Mutating a helical minibinder against a DUF1878 protein

The binder covers a largely helical surface on a DUF1878 domain-containing protein from Priestia koreensis. The site runs along one helix, through the loop that follows and onto the start of the next helix, and it takes in a helical stretch near the C terminus. The structures and binding effects described here all come from computation, and none has been measured.

Target sequence: MEPLEARVRRLEYYIELALDANGVHKKPFFEMVIQHELEKEEVAAIYKLCEEVYERYVQQKKEGLVNYMPLLTHFVGMLNIKLPPHQTIQALWEQGMYTDLMKELFMLSSQVRG

Starting binder, 63 residues: MTPAQRQLARIAAQGFRFERAVERHEAAIRAGASGPEVDRTRRRYLREYDRLKQMVVDYLREN

Backbone model:
């Protein structure tokens, strides 16, 4: 029977091969997931947060409201603490996830940072 | 936990306090509470939001 540790090392090597083949550097949010060791359930919660903020964004745009600070506040306040918010917003935008929202949040976050 | 993560944890706790304050204000309205009580709960949730916002701003400037 193969030792558990040997099986883990083999799977880690297969993962490295797969990341190279798929160009993980082009998927900055997935790279953050890996680097910060997020579990599958933690990633699902991030997607749910993004969906909730996106729904508010769509409603706010529909009403002609342009102050997005409450959305940024919501996102940062609810984001998994393993992830740095500004860099996560940038990674989501660059990976093409929730792009119009993440562009607005990135611009606002950048303005706050100076 | 890093200092930055500790900051984020404090932000999350304040987010919870803000949400509770919003619920208390909405509950007061649904219950037909007096004008002064509705005003008090309104001022409370606005203050909790301002605190949360300032903590987020501070975090972004520092990190």
């Amino acid at each position: 029977m193969e030792p558990l540790e040997a099986r883990v090392r083999r799977l880690e090597y297969y993962i490295e091969l797969a990341l190279d083949a798929n160009g993980v550097h082009k998927k900055p949010f997935f790279e953050m997931v890996i680097q910060h060791e997020l579990e599958k359930e933690e990633v699902a919660a991030i997607y749910k947060l993004c969906e909730e903020v996106y729904e508010r964004y769509v409603q706010q745009k529909k009403e002609g409201l342009v102050n997005y600070m409450p959305l940024l506040t919501h996102f940062v306040g609810m984001l998994n603490i393993k992830l740095p918010p500004h860099q996560t917003i940038q990674a989501l935008w660059e990976q093409g996830m929730y792009t119009d929202l993440m562009k607005e949040l990135f611009m606002l976050s950048s303005q706050v940072r100076g | 936990m890093t200092p930055a993560q500790r900051q984020l944890a404090r932000i999350a706790a304040q987010g919870f306090r803000f949400e509770r304050a919003v619920e208390r204000h909405e509950a007061a309205i649904r219950a037909g509470a007096s004008g002064p009580e509705v005003d008090r709960t309104r001022r409370r949730y606005l203050r909790e939001y301002d605190r949360l916002k300032q903590m987020v701003v501070d975090y972004l400037r520092e990190n």

The binder's second helix supplies most of the starting interface. Its Y49 lies against target P70 and T73, L52 against T73, K53 against M69, and V56 against T73 and V76. Further along, binder V57, L60 and R61 gather around target V112, while Y59 rests on target P85. The binder's terminal N63 makes a backbone hydrogen bond to target R113, and from its first helix L8 reaches target I81 and P85.

All mutations are in the binder. Each mutant is made from, and compared with, the best design so far, which I call the reference.

1. Y49→L with L52→F makes predicted affinity fall sharply. In the reference, both second-helix residues touch target T73, and the tyrosine also covers P70. The mutant has no reliable placement on the target, so there are no new contacts to read. Losing a ring against proline could be costly, but that cannot be separated from the added bulk at 52.

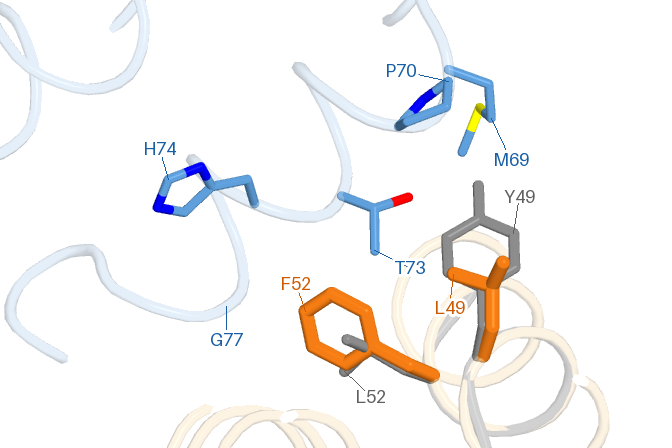
Y49→L and L52→F laid onto the reference pose, with old side chains in gray, new ones in orange, and target M69, P70, T73, H74 and G77 in blue. The close-ups each come from a single predicted structure, whose polar contacts are dashed; the description keeps to bonds found in a majority of the models.

2. Y49→R with V56→L underperforms badly in silico. A flexible, charged side chain replaces the ring on target P70 and T73, and a longer one replaces the valine on T73 and V76. No convincing complex forms in the model. Charge in a packing position or crowding at 56 could each be responsible.

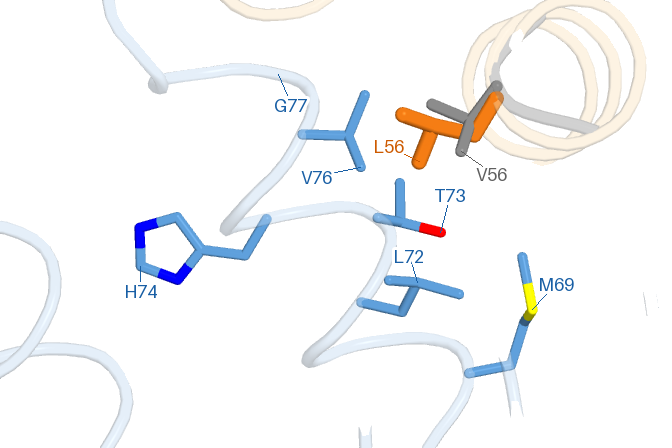
V56→L superimposed on the reference pose, near target L72, T73, V76 and G77.

3. The pair Y49→D and L60→W is predicted to be very harmful. Aspartate offers little to cover target P70 and T73, and tryptophan needs far more room than the leucine lying on target V112. Either mismatch is plausible, but the mutant's position is too uncertain to decide between them.

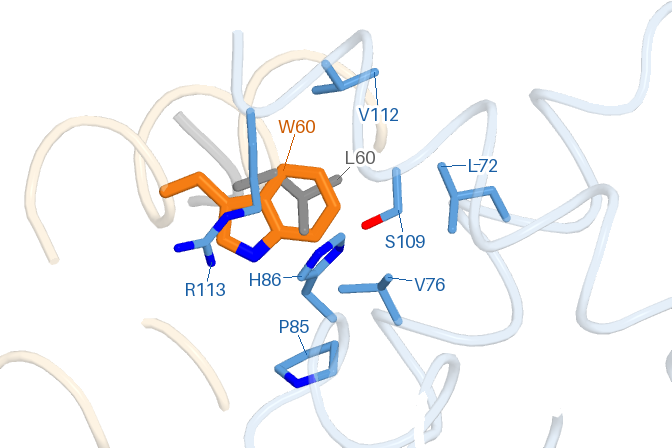
L60→W among target L72, V76, H86, S109, V112 and R113.

4. With L8→V and A12→T, both in the first helix, the mutant is far inferior by the score. L8 spans target I81 and P85 in the reference, whereas A12 only grazes target G77. The mutant does not dock with any certainty. Valine may be too short for that span, and both new residues are β-branched, which tends to destabilize a helix.

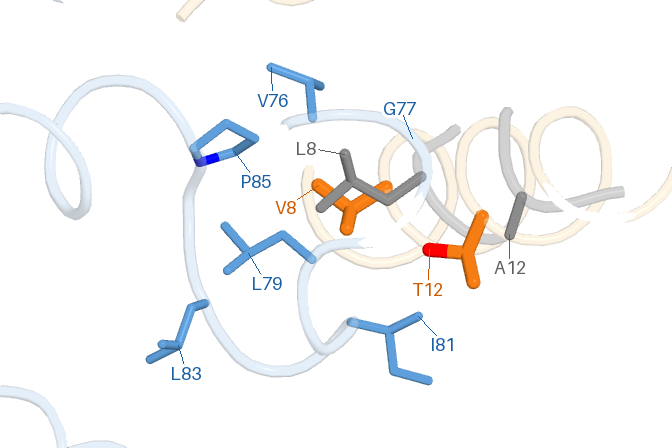
L8→V and A12→T beside target V76, G77, I81 and P85.

5. Y59→E, on its own, lowers predicted affinity. The tyrosine near the end of the second helix lies against target P85, and with glutamate there the binding mode becomes uncertain. Aromatic rings pack well on proline, and a carboxylate is presumably a poor substitute.

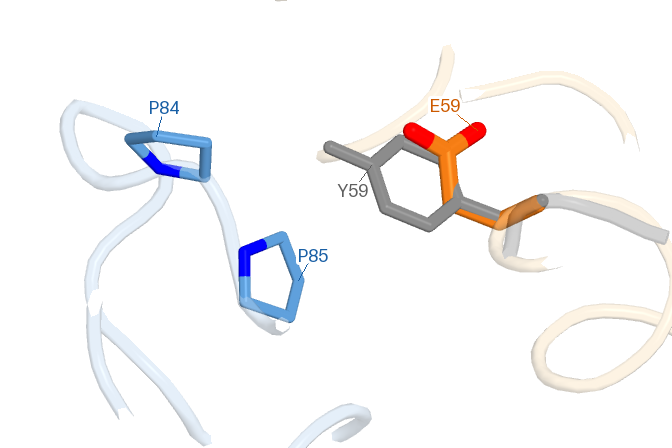
Y59→E next to target P84 and P85.

6. For Y59→F, predicted affinity falls steeply. The ring that meets target P85 is retained and only the hydroxyl goes, yet the model no longer settles on a complex. The reference shows no hydrogen bond from that hydroxyl to the target, so the contacts leave this loss unexplained.

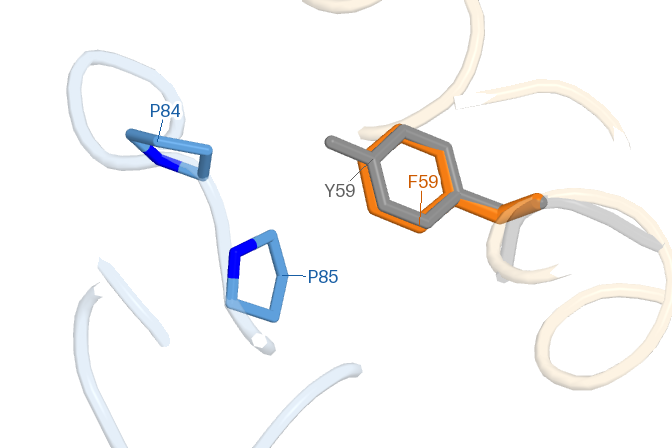
Y59→F overlaid on the reference pose, with target P84 and P85.

7. Combining L8→F and K53→R gives a mutant that underperforms by a wide margin. The leucine on target I81 and P85 becomes a rigid ring, while the lysine on target M69 keeps its charge but gains a broader tip. Either site may resist the extra bulk, though there is no trustworthy structure to check. The starting design is still the reference.

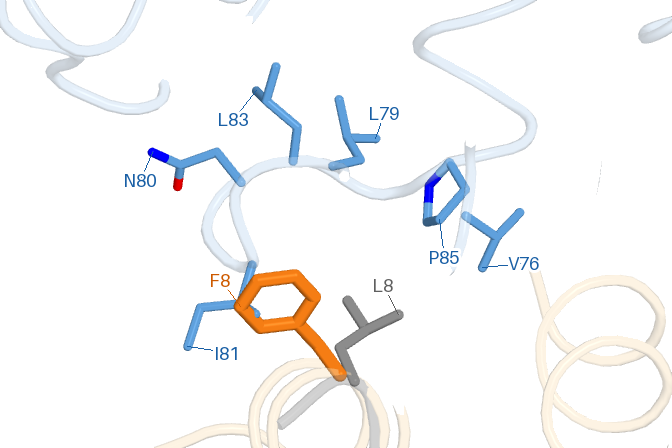
L8→F placed on the reference pose, near target V76, I81, L83 and P85.

8. With A12→K and H25→F, both in the first helix, predicted affinity rises. Where alanine only brushed target G77, lysine reaches I81 in the target loop, and the unchanged binder F16 gains packing against target M78. Position 25 has no persistent target contact as either histidine or phenylalanine. It is tempting to credit the reach of lysine's long aliphatic stem, but F25 could act indirectly through the binder's fold. Both mutations are carried into the new reference.

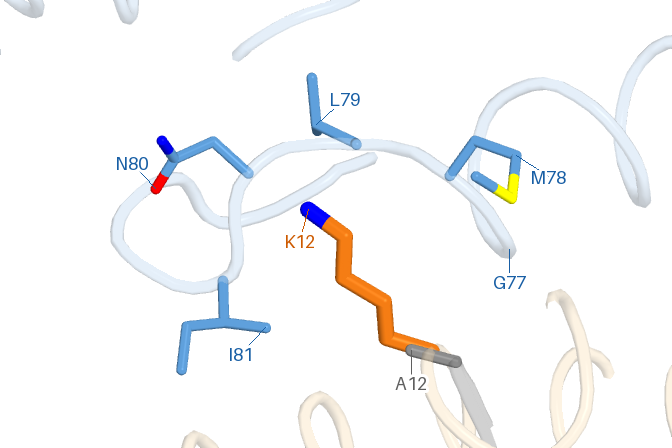
A12→K alongside target G77, M78, L79, N80 and I81.

9. L52→I is inferior by the score. Both isomers sit against target T73, so the contacts offer no clear cause. Moving the branch closer to the backbone may give a poorer local fit or suit the helix less well.

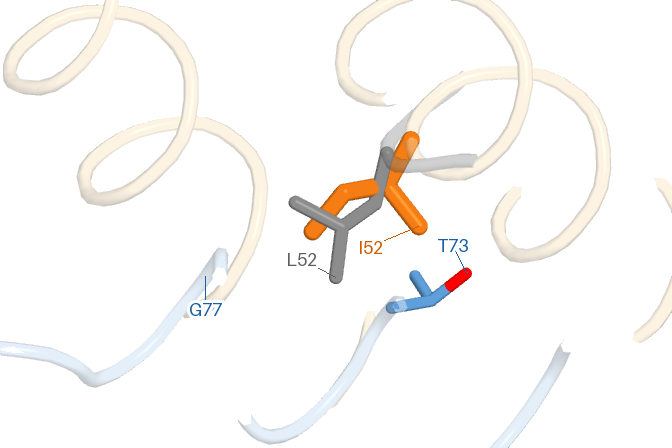
L52→I facing target T73 and G77.

10. Together, G15→K and R61→N are predicted to be strongly harmful. G15, in the first helix, lies just within reach of target G77 and M78, and R61 leans on target V112. The mutant cannot be placed reliably. There may be no room for lysine where glycine was, and asparagine lacks the long stem that arginine can lay against a valine.

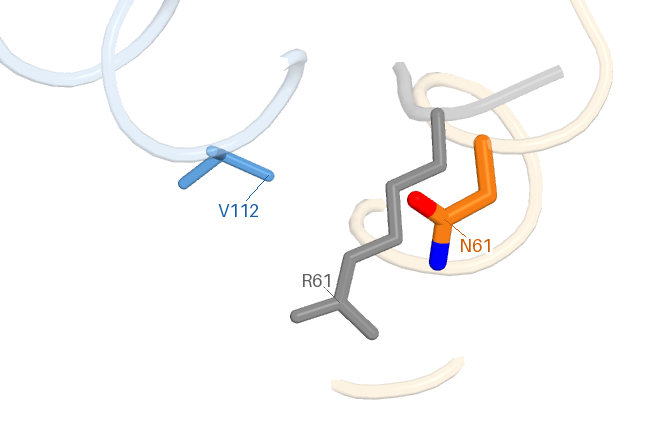
R61→N superimposed on the reference pose, beside target V112.

11. Predicted affinity drops a long way with F16→L and V56→L. These remove the ring on target M78 and lengthen the side chain over target T73 and V76, leaving no well-defined complex. V56→L also appears in mutant 2, which hints that the compact valine fits better, although each time it has a companion that could explain the loss.

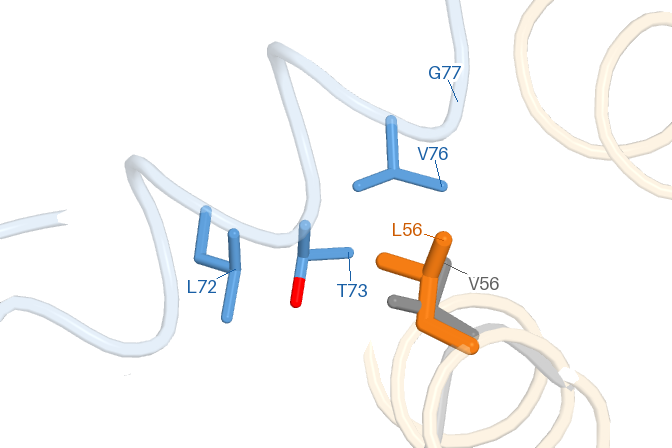
V56→L laid onto the reference pose, with target L72, T73, V76 and G77.

12. L60→I with R61→K underperforms severely in silico. Both original residues pack against target V112. In the mutant, I60 keeps that contact and adds target R113, while K61 only skims V112. The looser contact at 61 or β-branching at 60 may be to blame. Touching an extra target residue evidently does not guarantee a better prediction.

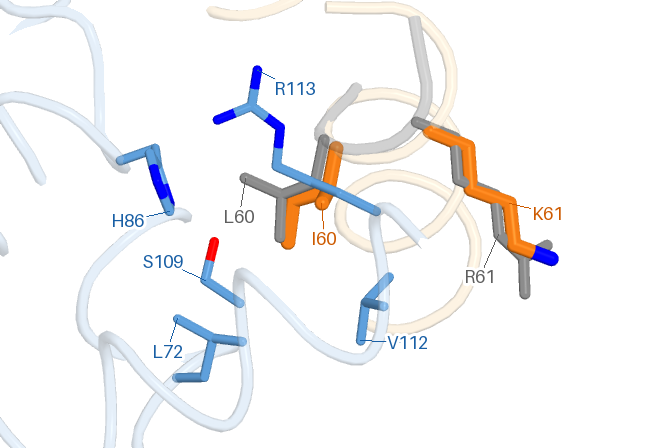
L60→I and R61→K near target L72, H86, S109, V112 and R113.

13. The mutant carrying L8→I and F16→V is much inferior by the score. In the reference, these residues hold the first helix against target I81 and P85 and against M78, respectively. The mutant has no dependable docked arrangement. I suspect lost reach at 16, the helical cost of two β-branched residues, or both.

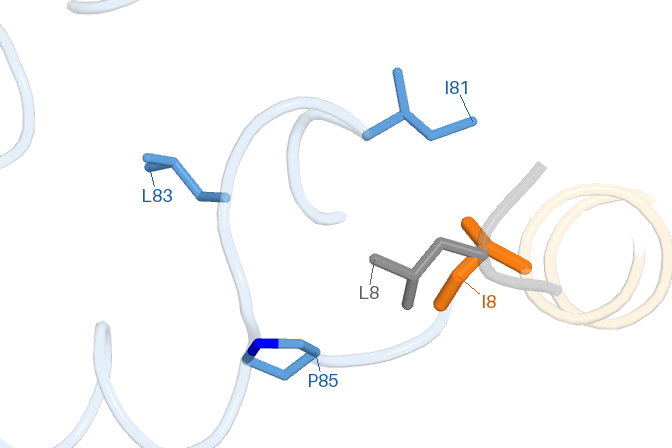
L8→I with target I81, L83 and P85.

14. Pairing L8→I with L60→Y sends predicted affinity far down. The first mutation reshapes the side chain on target I81 and P85, and the second puts a large ring with a polar tip where leucine meets target V112. The binding mode is unresolved. As in mutant 3, an aromatic at 60 accompanies a large loss without being its proven cause.

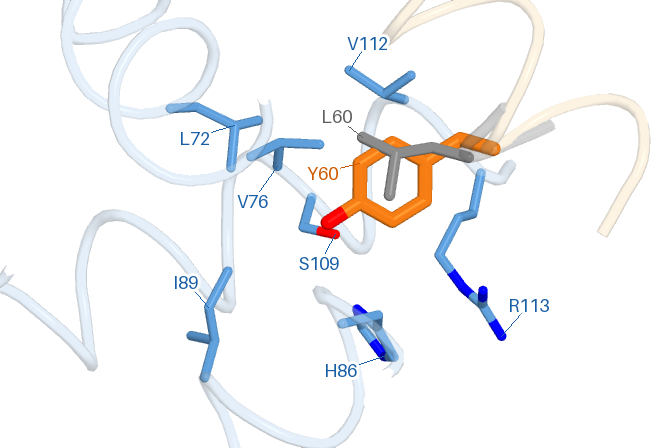
L60→Y overlaid on the reference pose, among target L72, V76, H86, I89 and V112.

15. L8→V with E19→M is predicted to do considerable harm. Valine shortens the side chain that reaches target I81 and P85, and methionine replaces a first-helix glutamate lying against target M78. Two methionines could reasonably pack together, but no credible complex emerges to show it. The shortening at 8, shared with mutant 4, is one possible cause.

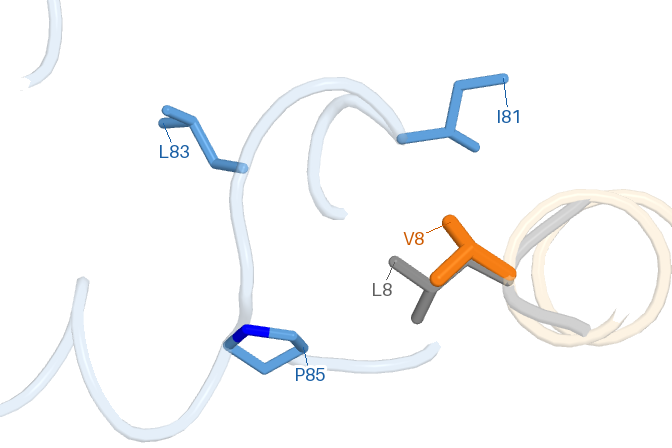
L8→V placed on the reference pose, next to target I81, L83 and P85.

16. K53→V outperforms the reference in silico. Valine packs against target M69, as lysine did, and a compact, uncharged side chain plausibly suits that methionine better. The interface also adjusts elsewhere. Binder K12 gains target M78 and R61 forms a hydrogen bond to the backbone of target V112, while binder F16 and Y49 lose their packing on M78 and T73, respectively. The gain belongs to this single mutation, though it may act partly through those adjustments. V53 joins the reference.

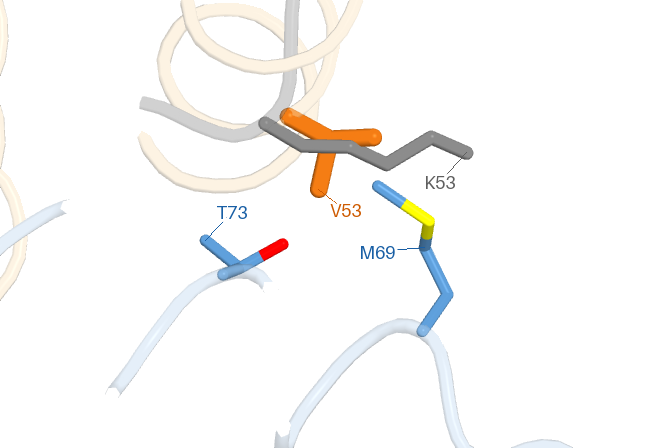
K53→V beside target M69 and T73.

17. With Y49→F and L60→E, predicted affinity falls heavily. In the current reference, Y49 makes only glancing contact with target M69, P70 and T73, whereas L60 sits against target L72 and V112. The mutant's placement is uncertain. A carboxylate between two hydrophobic side chains seems a likelier problem than the missing hydroxyl.

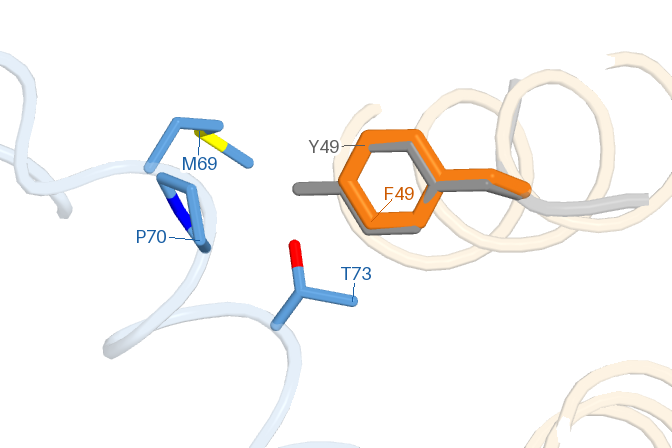
Y49→F superimposed on the reference pose, near target M69, P70 and T73.

18. Y49→F with L52→W is predicted to be helpful. F49 settles onto target P70, and where L52 met only T73, the tryptophan spreads across target T73, H74, G77 and M78. Binder F16 regains M78, and V53 adds T73. Because glycine has no side chain, G77 probably leaves a shallow hollow that a flat indole can cover. The share due to each mutation is unknown, but the tolerance of F49 here points to L60→E as the trouble in mutant 17. This mutant becomes the reference.

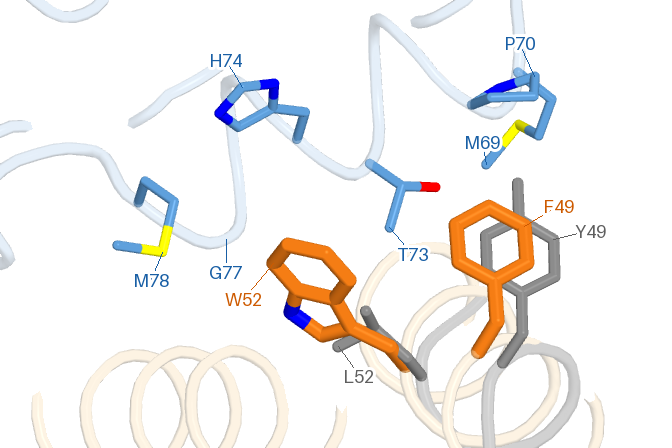
L52→W and Y49→F with target M69, P70, T73, H74, G77 and M78.

19. Q5→E with K12→L is far inferior by the score. In the reference, Q5 lightly touches target I81 and K82, and K12 lies on M78. Neither replacement keeps a stable target contact. The binder shifts position, with F16 leaving target M78 and W52 leaving H74. Leucine may lack lysine's reach, or the move toward negative charge on the first helix may matter. Neither mutation is kept.

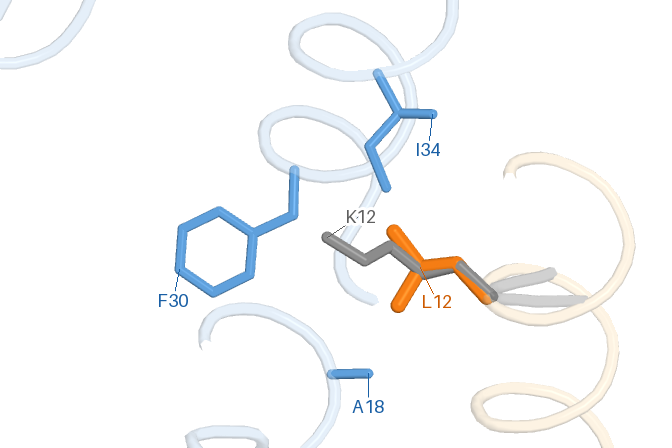
K12→L with the reference binder laid onto the mutant's pose, near target A18, F30 and I34.

The best design is mutant 18, which carries A12→K, H25→F, Y49→F, L52→W and K53→V. It far outperforms the starting design in silico, and its interface is modelled with confidence.

Final sequence: MTPAQRQLARIKAQGFRFERAVERFEAAIRAGASGPEVDRTRRRYLREFDRWVQMVVDYLREN

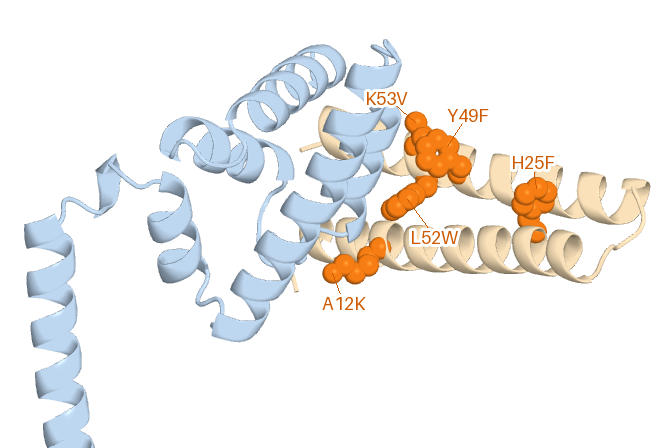
The whole final complex, with the target in pale blue, the binder in pale orange and the side chains that differ from the start as orange spheres.

The predictions favor a binder that covers the target helix from M69 to M78 with well-fitted nonpolar side chains. That means an aromatic ring at binder position 49 for P70, a broad tryptophan at 52 over T73, H74, G77 and M78, and compact valines at 53 and 56 for M69, T73 and V76. On the binder's first helix, they favor leucine at 8 for target I81 and P85, with a long lysine at 12 and phenylalanine at 16 around M78. Toward the binder's C terminus, they favor tyrosine specifically at 59 for target P85, with V57, L60 and R61 around V112 and N63 hydrogen-bonded to R113.

They disfavor glutamate or phenylalanine at 59 and isoleucine at 52, each tested alone. Paired mutations argue more tentatively against charge at 49, charge or aromatic bulk at 60, larger residues at 15 and 56, smaller ones at 16 and 61, and reshaping L8. Even conservative swaps can lower predicted affinity on this surface, so the length and branching of a side chain deserve as much attention as its hydrophobicity.